The target is the Putative restriction endonuclease domain-containing protein from Cyanobacteriota.

Target sequence, possibly a single domain: MTQANLKIVTFADYLAYDDGTDRRYELTYGDLIEVPPESDENVLISRALDRAFSDIVGFQRVRTHQLALEVLGQPKNRFPDLTVLRPEHLEQLQALGQSAITLEMAPPLLVVEVVSSGAESRRRDYFDKRNQYEWRGIPEYWIVDPQEGRVTVLAMVEGTYTETVFNQDDTVVSPTFSQWQLTVEEMFHKIQRD

Starting nanobody, numbered sequentially rather than by an antibody scheme: QVQLVESGGGLVRPGGSLRLSCAASGSLGSNHFMGWYRQAPGKQRELVARINRSGRAMYADSVKGRFTISRDNAKNAVYLQMNSLKPEDTAVYYCNAQEVGVKYGTYWGQGTQVTVSS

Predicted starting complex, target first:
């Protein structure tokens, strides 16, 4: 319901929107569509990835589910399960006062989606989000798929994602973060390098 | 080191056409996008169109079917053909280039004014 003085058309309109809740919305053709809570499995995997990436880039440069990422197309924004920030994002987020990356900012270095069960969720991660993150210019996108026991790494080459699939005992190779040393299996359990 | 120079803006009547051009001086890495943004007075800068090196294009919904982006890779140039122009297309149009994975790899032109009015 649009009031005469309030329209939610742009991502900036979304960032200024306050309905008094902590709900996360995707702005889709002018409608705010609430993002449902993540499964406990998603949260655990995302938390393990957060620890591993934080060991590489520092805890301040990793965000999980609450960071709003402006993308091209519809919806106008996404909430990746994990986002690895550029160093300059830290100052930009502080100045913005919100955990969000706008189109005026450079894209994050890496985004992860942990796949939920269901054909629609799988289509979103493998196709819809892949296309949006490619156009956003994100150098690396990981699709972490516990049901298939695989990680798909999409790396940007000449403006297009090129994919590599890793299974079971494969060590995932990140072109952006050569320090990554975990296997797919290790990512789905707990970190075992202590 | 990379400079973007736009041209082709101007005044046109509703229903008219304009063609914007943008050329990059300097070296862009092989992994980049080019595109056009626009900013009307009192509004945020918004994406109009973006194109990758292979020629795949993406458009804002408000311009689909009316605008066409294209590029010349040999010249590192990008073009925006704007047809069926409307008064709401009035804005400063900025050329943009973005290198993937590079700190400070985002480049903007100075802008060219497009005014659609009778």
């Amino acid at each position: 319901m649009t009031q005469a003085n309030l329209k939610i058309v742009t991502f900036a309109d979304y960032l200024a929107y306050d309905d008094g809740t902590d709900r996360r919305y995707e702005l889709t053709y002018g409608d705010l569509i609430e993002v449902p809570p993540e499964s406990d499995e998603n949260v655990l995997i995302s938390r393990a990835l957060d620890r591993a990436f934080s060991d590489i880039v520092g805890f301040q440069r990793v965000r999980t589910h609450q960071l709003a990422l402006e993308v091209l197309g519809q919806p106008k924004n996404r909430f990746p399960d994990l986002t690895v920030l550029r160093p300059e994002h830290l100052e930009q987020l502080q100045a913005l006062g919100q955990s969000a990356i706008t189109l005026e900012m450079a894209p994050p270095l890496l985004v992860v989606e942990v796949v939920s069960s269901g054909a629609e969720s799988r289509r979103r991660d493998y196709f819809d989000k892949r296309n949006q993150y490619e156009w956003r210019g994100i150098p690396e996108y990981w699709i972490v798929d516990p049901q298939e026991g695989r990680v798909t790494v999409l790396a940007m080459v000449e403006g297009t994602y090129t994919e590599t699939v890793f299974n079971q005992d494969d060590t995932v190779v990140s072109p952006t973060f050569s320090q990554w040393q975990l296997t797919v299996e290790e990512m789905f359990h707990k970190i075992q390098r202590d | 080191q990379v400079q973007l120079v736009e041209s082709g803006g101007g005044l046109v009547r509703p229903g008219g056409s304009l063609r914007l051009s943008c050329a990059a001086s300097g070296s862009l890495g092989s992994n980049h996008f080019m595109g056009w943004y626009r900013q009307a007075p009192g509004k945020q800068r918004e994406l109009v169109a973006r194109i990758n090196r292979s020629g795949r294009a993406m458009y804002a919904d408000s311009v689909k079917g009316r605008f066409t982006i294209s590029r010349d890779n040999a010249k590192n140039a990008v073009y925006l053909q704007m047809n069926s122009l409307k008064p709401e297309d009035t804005a400063v149009y900025y050329c943009n280039a973005q290198e993937v994975g590079v700190k400070y790899g985002t480049y903007w032109g100075q802008g060219t004014q497009v005014t659609v009015s009778s």

All structures were computed, and every effect comes from comparing predicted interfaces rather than from measurement.

The first mutant carried R50P in the binder's CDR2, and predicted binding worsened sharply. R50 had rested against the target's W135 and hydrogen-bonded to its backbone. With proline, the nanobody could not be placed reliably. Proline lacks a backbone NH and restricts the chain's geometry, so it may have disturbed the strand supporting this surface.

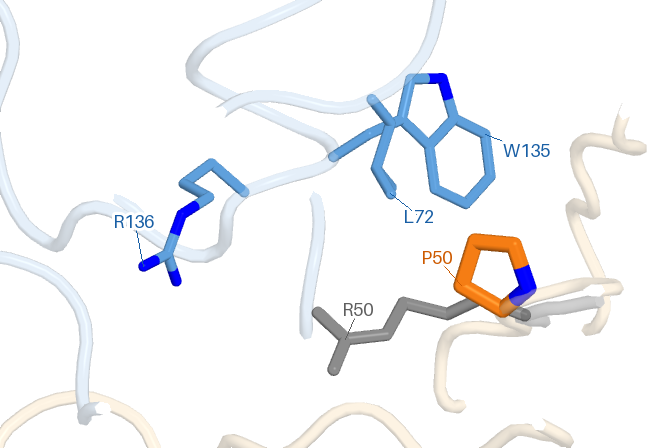
R50P near target L72, W135 and R136, with the old side chain gray, the new one orange and target residues blue. These views use one predicted model apiece and draw its polar contacts as dashes; the discussion ignores those that don't recur across predictions.

N52S and M58L in CDR2, together with T106P in CDR3, gave a predicted gain of affinity. S52 grazed the target's W135 and G159, much as asparagine had. L58 kept methionine's hydrophobic contacts with target L72 and W135, while P106 settled against target M105 and A106, where threonine had only brushed A106. No single mutation could be credited, and all three entered the reference, the best design so far.

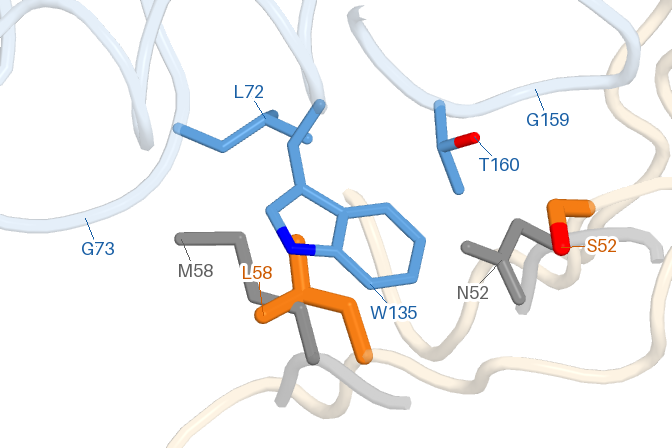
M58L and N52S with target L72, W135, G159 and T160.

L58P sent predicted binding far below the reference. Leucine had covered the target's L72 and W135, whereas the proline mutant had no dependable docking arrangement. A shorter side chain and a constrained backbone could both have contributed. L58 stayed.

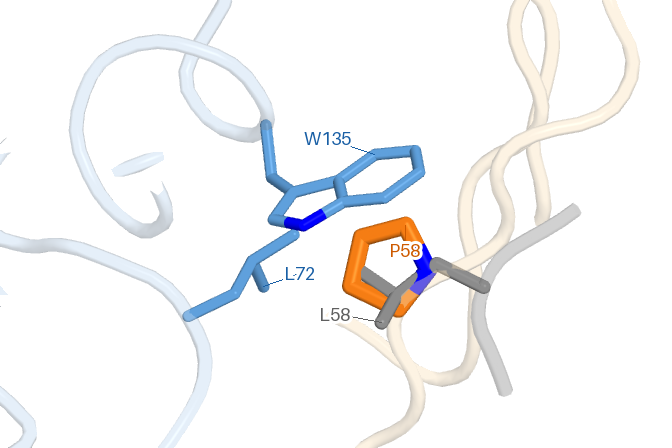
L58P beside target L72 and W135.

After S52K, the modelled interface was plausibly more stable. Where serine had made only glancing contact, lysine formed a salt bridge with the target's helical E134, lay against W135 and G159, and hydrogen-bonded to the G159 backbone. Its long aliphatic stem and positive tip appeared well matched to an aromatic ring flanked by a carboxylate and a backbone carbonyl. K52 joined the reference.

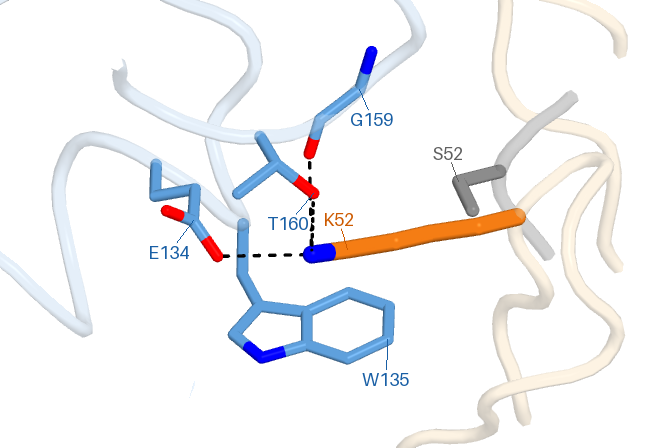
S52K with target E134, W135, G159 and T160.

Predicted binding with R50L, K52W and P106N worsened greatly. The old residues had engaged the target's W135, E134 and G159 from CDR2, and M105 and A106 from CDR3; the mutant's placement was too uncertain to assign new contacts. Exchanging the lysine's salt bridge for a bulky, neutral ring was a plausible cause, but the mutations were not separated. The reference stood.

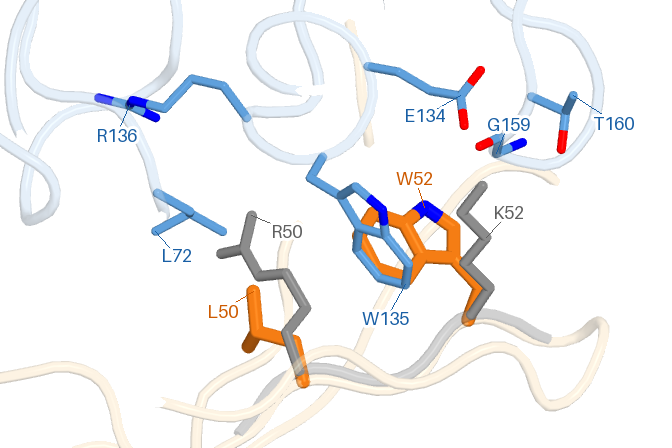
K52W and R50L laid onto the earlier design's pose, near target L72, E134, W135 and G159.

For S30G and F33Y in CDR1, combined with R56D in CDR2, the prediction was a large loss of affinity. G30 gave up a faint contact with target E158. Y33 preserved phenylalanine's contacts with target W135, G137 and G159 and added hydrogen bonds to the E134 and G159 backbones, while D56 still touched W135. However, the binder's N31 lost its hydrogen bonds to the backbone of target M156 and E158, and its V100 left target P139. The added hydroxyl may have shifted CDR1, or aspartate may have been unwelcome near target E134. None was kept.

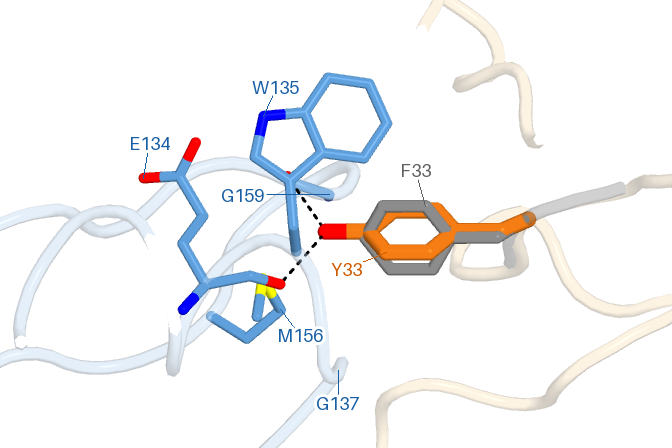
F33Y among target E134, W135, G137, M156 and G159.

S30D, L58K and V100P together left predicted binding far below the reference, with no trustworthy model of the complex. S30 had only skimmed target E158, but L58 had covered target L72 and W135, and V100 in CDR3 had met target P139 and M156. Like charges near E158, a charge on a hydrophobic patch and a stiffened CDR3 were all possible liabilities. The mutant was dropped.

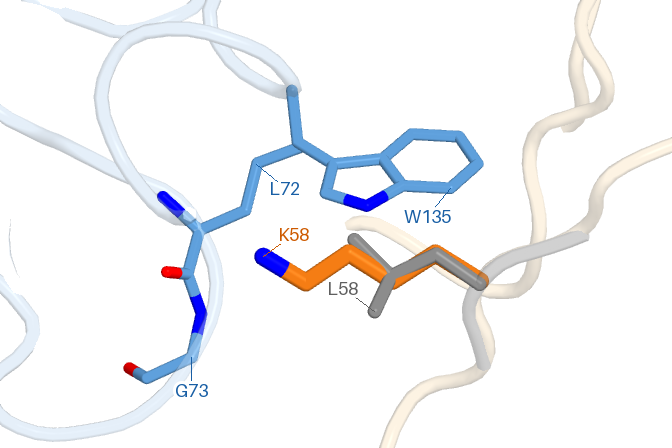
L58K laid onto the earlier design's pose, beside target L72, G73 and W135.

The modelled interface after F33L, R56V and G101N was plausibly less stable. Leucine only grazed the target's W135, G137 and G159, where phenylalanine had sat firmly, suggesting that this site favored a broad ring. V56 maintained contact with W135. In CDR3, N101 lost glycine's backbone hydrogen bond to target R86, although the binder's V100 picked one up and its K52 drew closer to target E134. The blame could not be divided, and the reference was unchanged.

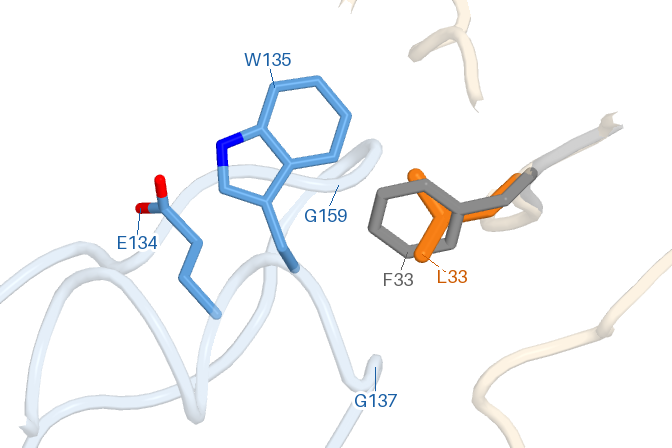
F33L with target E134, W135, G137 and G159.

Predicted binding with P106S improved. Serine made no lasting target contact, giving up proline's hold on M105 and A106, but the binder's Y104 now lay against target A106 and P107. The binder's Q44, Q98 and V100 meanwhile lost contacts with target A12, P107 and P139, respectively. The benefit was probably indirect, with a less constrained CDR3 letting the tyrosine find that surface. S106 was carried forward.

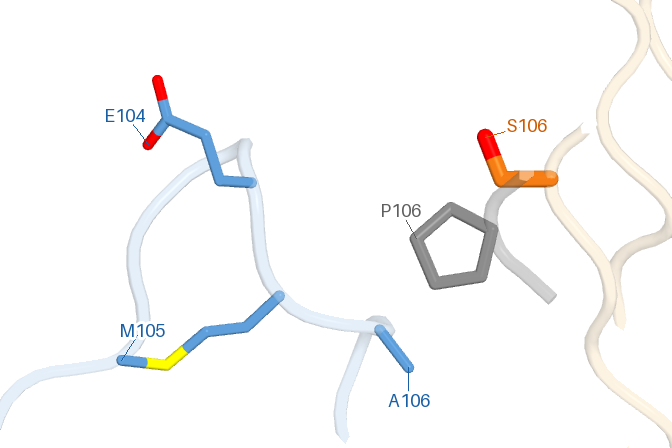
P106S near target E104, M105 and A106.

R50P, tried again on this newer reference, brought a large predicted loss of affinity. This time proline was modelled touching the target's W135, without arginine's hydrogen bond. Contacts appeared elsewhere, including a salt bridge from the binder's R45 to target E104, but CDR3 lost its contacts from V100, G101 and Y104 to target G137, R86 and A106, respectively. Such distant changes suggested that proline altered how the whole nanobody sat. It was again set aside.

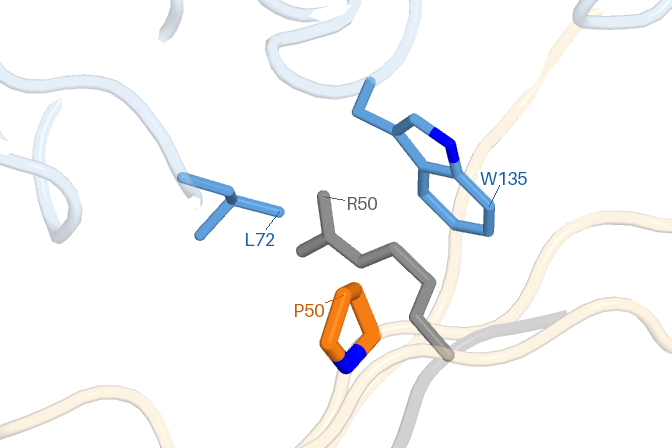
R50P beside target L72 and W135.

With H32N in CDR1, R50L in CDR2 and G105N in CDR3, predicted binding rose above the reference. Positions 32 and 105 made no consistent target contact before or after. L50 kept the contact with target W135 but lacked arginine's hydrogen bond, so that bond was dispensable here. Leucine may suit the tryptophan's hydrophobic face, though its own contribution was not isolated. Its presence also made K52W or P106N the likelier source of the earlier triple mutant's loss. All three mutations passed into the reference.

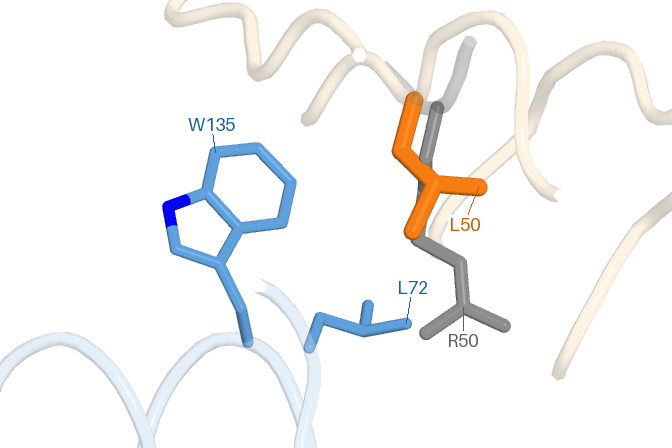
R50L beside target L72 and W135.

After R56K, the modelled interface was plausibly about as stable as before. Both arginine and lysine only brushed the target's W135, consistent with a charge-preserving swap at what was by then the edge of the interface. R56 was retained.

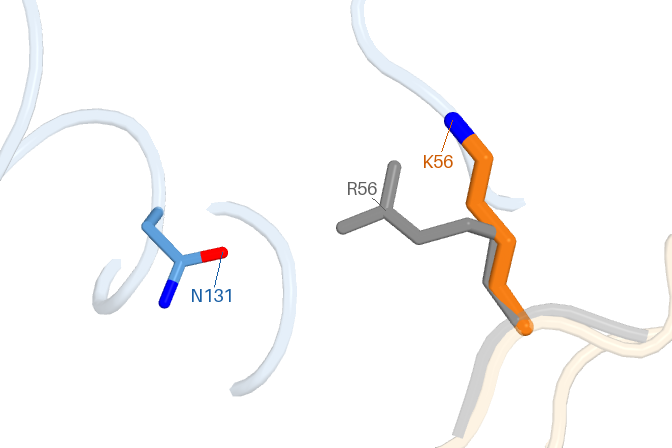
R56K with target N131.

Predicted binding with Y104K worsened markedly. Lysine still reached the target's A106 and P107, and the binder's V100 gained contact with target M156, but the new positive charge lay close to target R136. Repulsion, along with the loss of a flat ring against the alanine and proline, probably explained the drop. Y104 stayed.

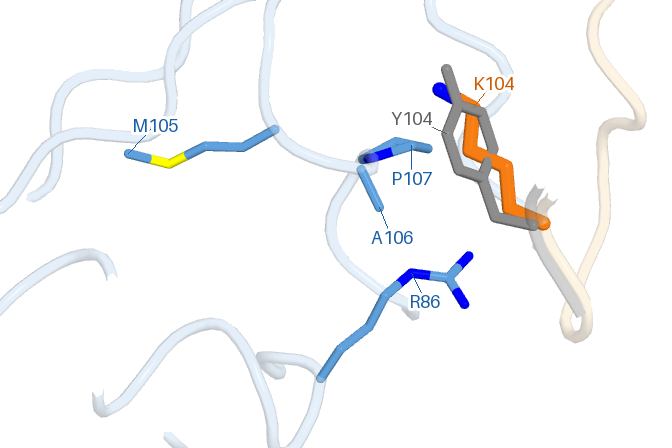
Y104K with target R86, M105, A106 and P107.

For R53H in CDR2, the prediction was essentially no change in affinity. Neither side chain engaged the target persistently. The binder's N31 lost its hydrogen bond to the target's E158 backbone, while its S30 and V100 gained contacts with E158 and M156, respectively, changes that may have offset one another. The reference kept R53.

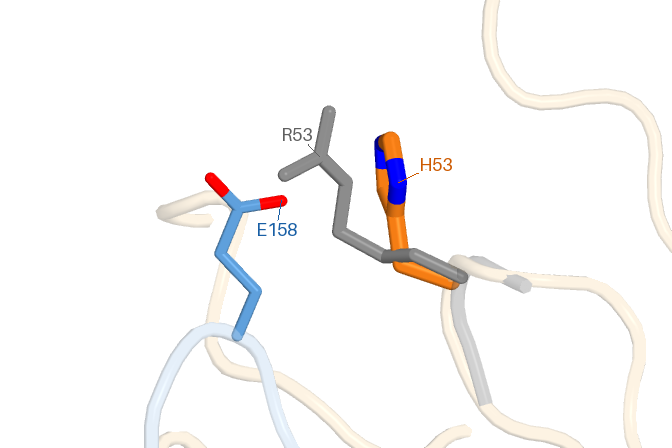
R53H near target E158.

L58Q, V102D and Y104N put predicted binding far below the reference. Q58 held on to target W135 but lost L72. D102 preserved valine's backbone hydrogen bond to target R86, and N104 touched target R86 and A106 but no longer P107. A new salt bridge from the binder's R56 to target E134 did not compensate. Weaker hydrophobic coverage at two separate sites was a likely explanation, and none of these mutations was adopted.

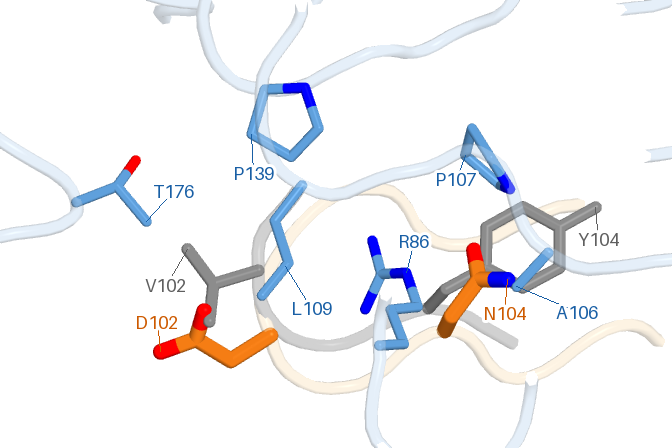
Y104N and V102D with target R86, A106, P107 and L109.

The best design overall was the reference established by H32N, R50L and G105N, which also carried N52K, M58L and T106S relative to the start. It was predicted to bind far better than the starting nanobody, with a confidently modelled interface.

Final sequence: QVQLVESGGGLVRPGGSLRLSCAASGSLGSNNFMGWYRQAPGKQRELVALIKRSGRALYADSVKGRFTISRDNAKNAVYLQMNSLKPEDTAVYYCNAQEVGVKYNSYWGQGTQVTVSS

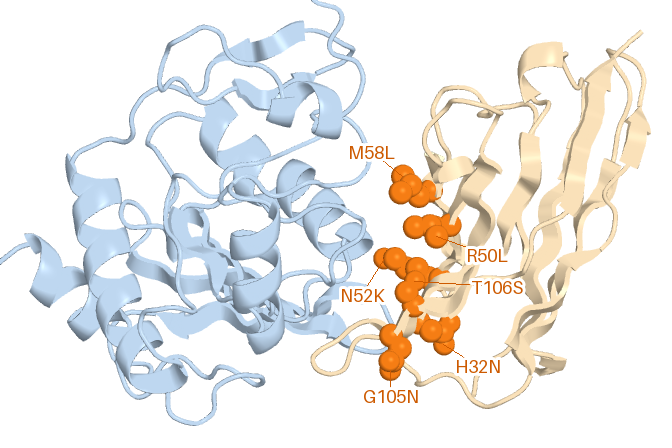
The final complex, with the target pale blue, the binder pale orange and side chains that differ from the start as orange spheres.

The predictions favored a binder that surrounds the target's W135 with hydrophobic groups: phenylalanine at 33 and leucines at 50 and 58, with L58 and framework L47 also covering target L72. The clearest single addition was lysine at 52, long enough to lie along W135 while reaching target E134 and the G159 backbone. Polar anchors came from the binder's N31, bonded to the backbone of target E158 and G159, and its D61, bonded to target Y29. In CDR3, the models favored an aromatic residue at 104 against target A106 and P107, serine over proline at 106, and a loop shape that placed V100 against target G137 and offered the backbone of 101 and 102 to target R86.

The predictions argued most directly against proline at binder positions 50 or 58 and lysine at 104, near target R136. Polar replacements at 58, replacements for F33 and tryptophan at 52 also fared poorly, though only in combination with other mutations. Positions 53 and 56 tolerated mild substitutions without predicted benefit.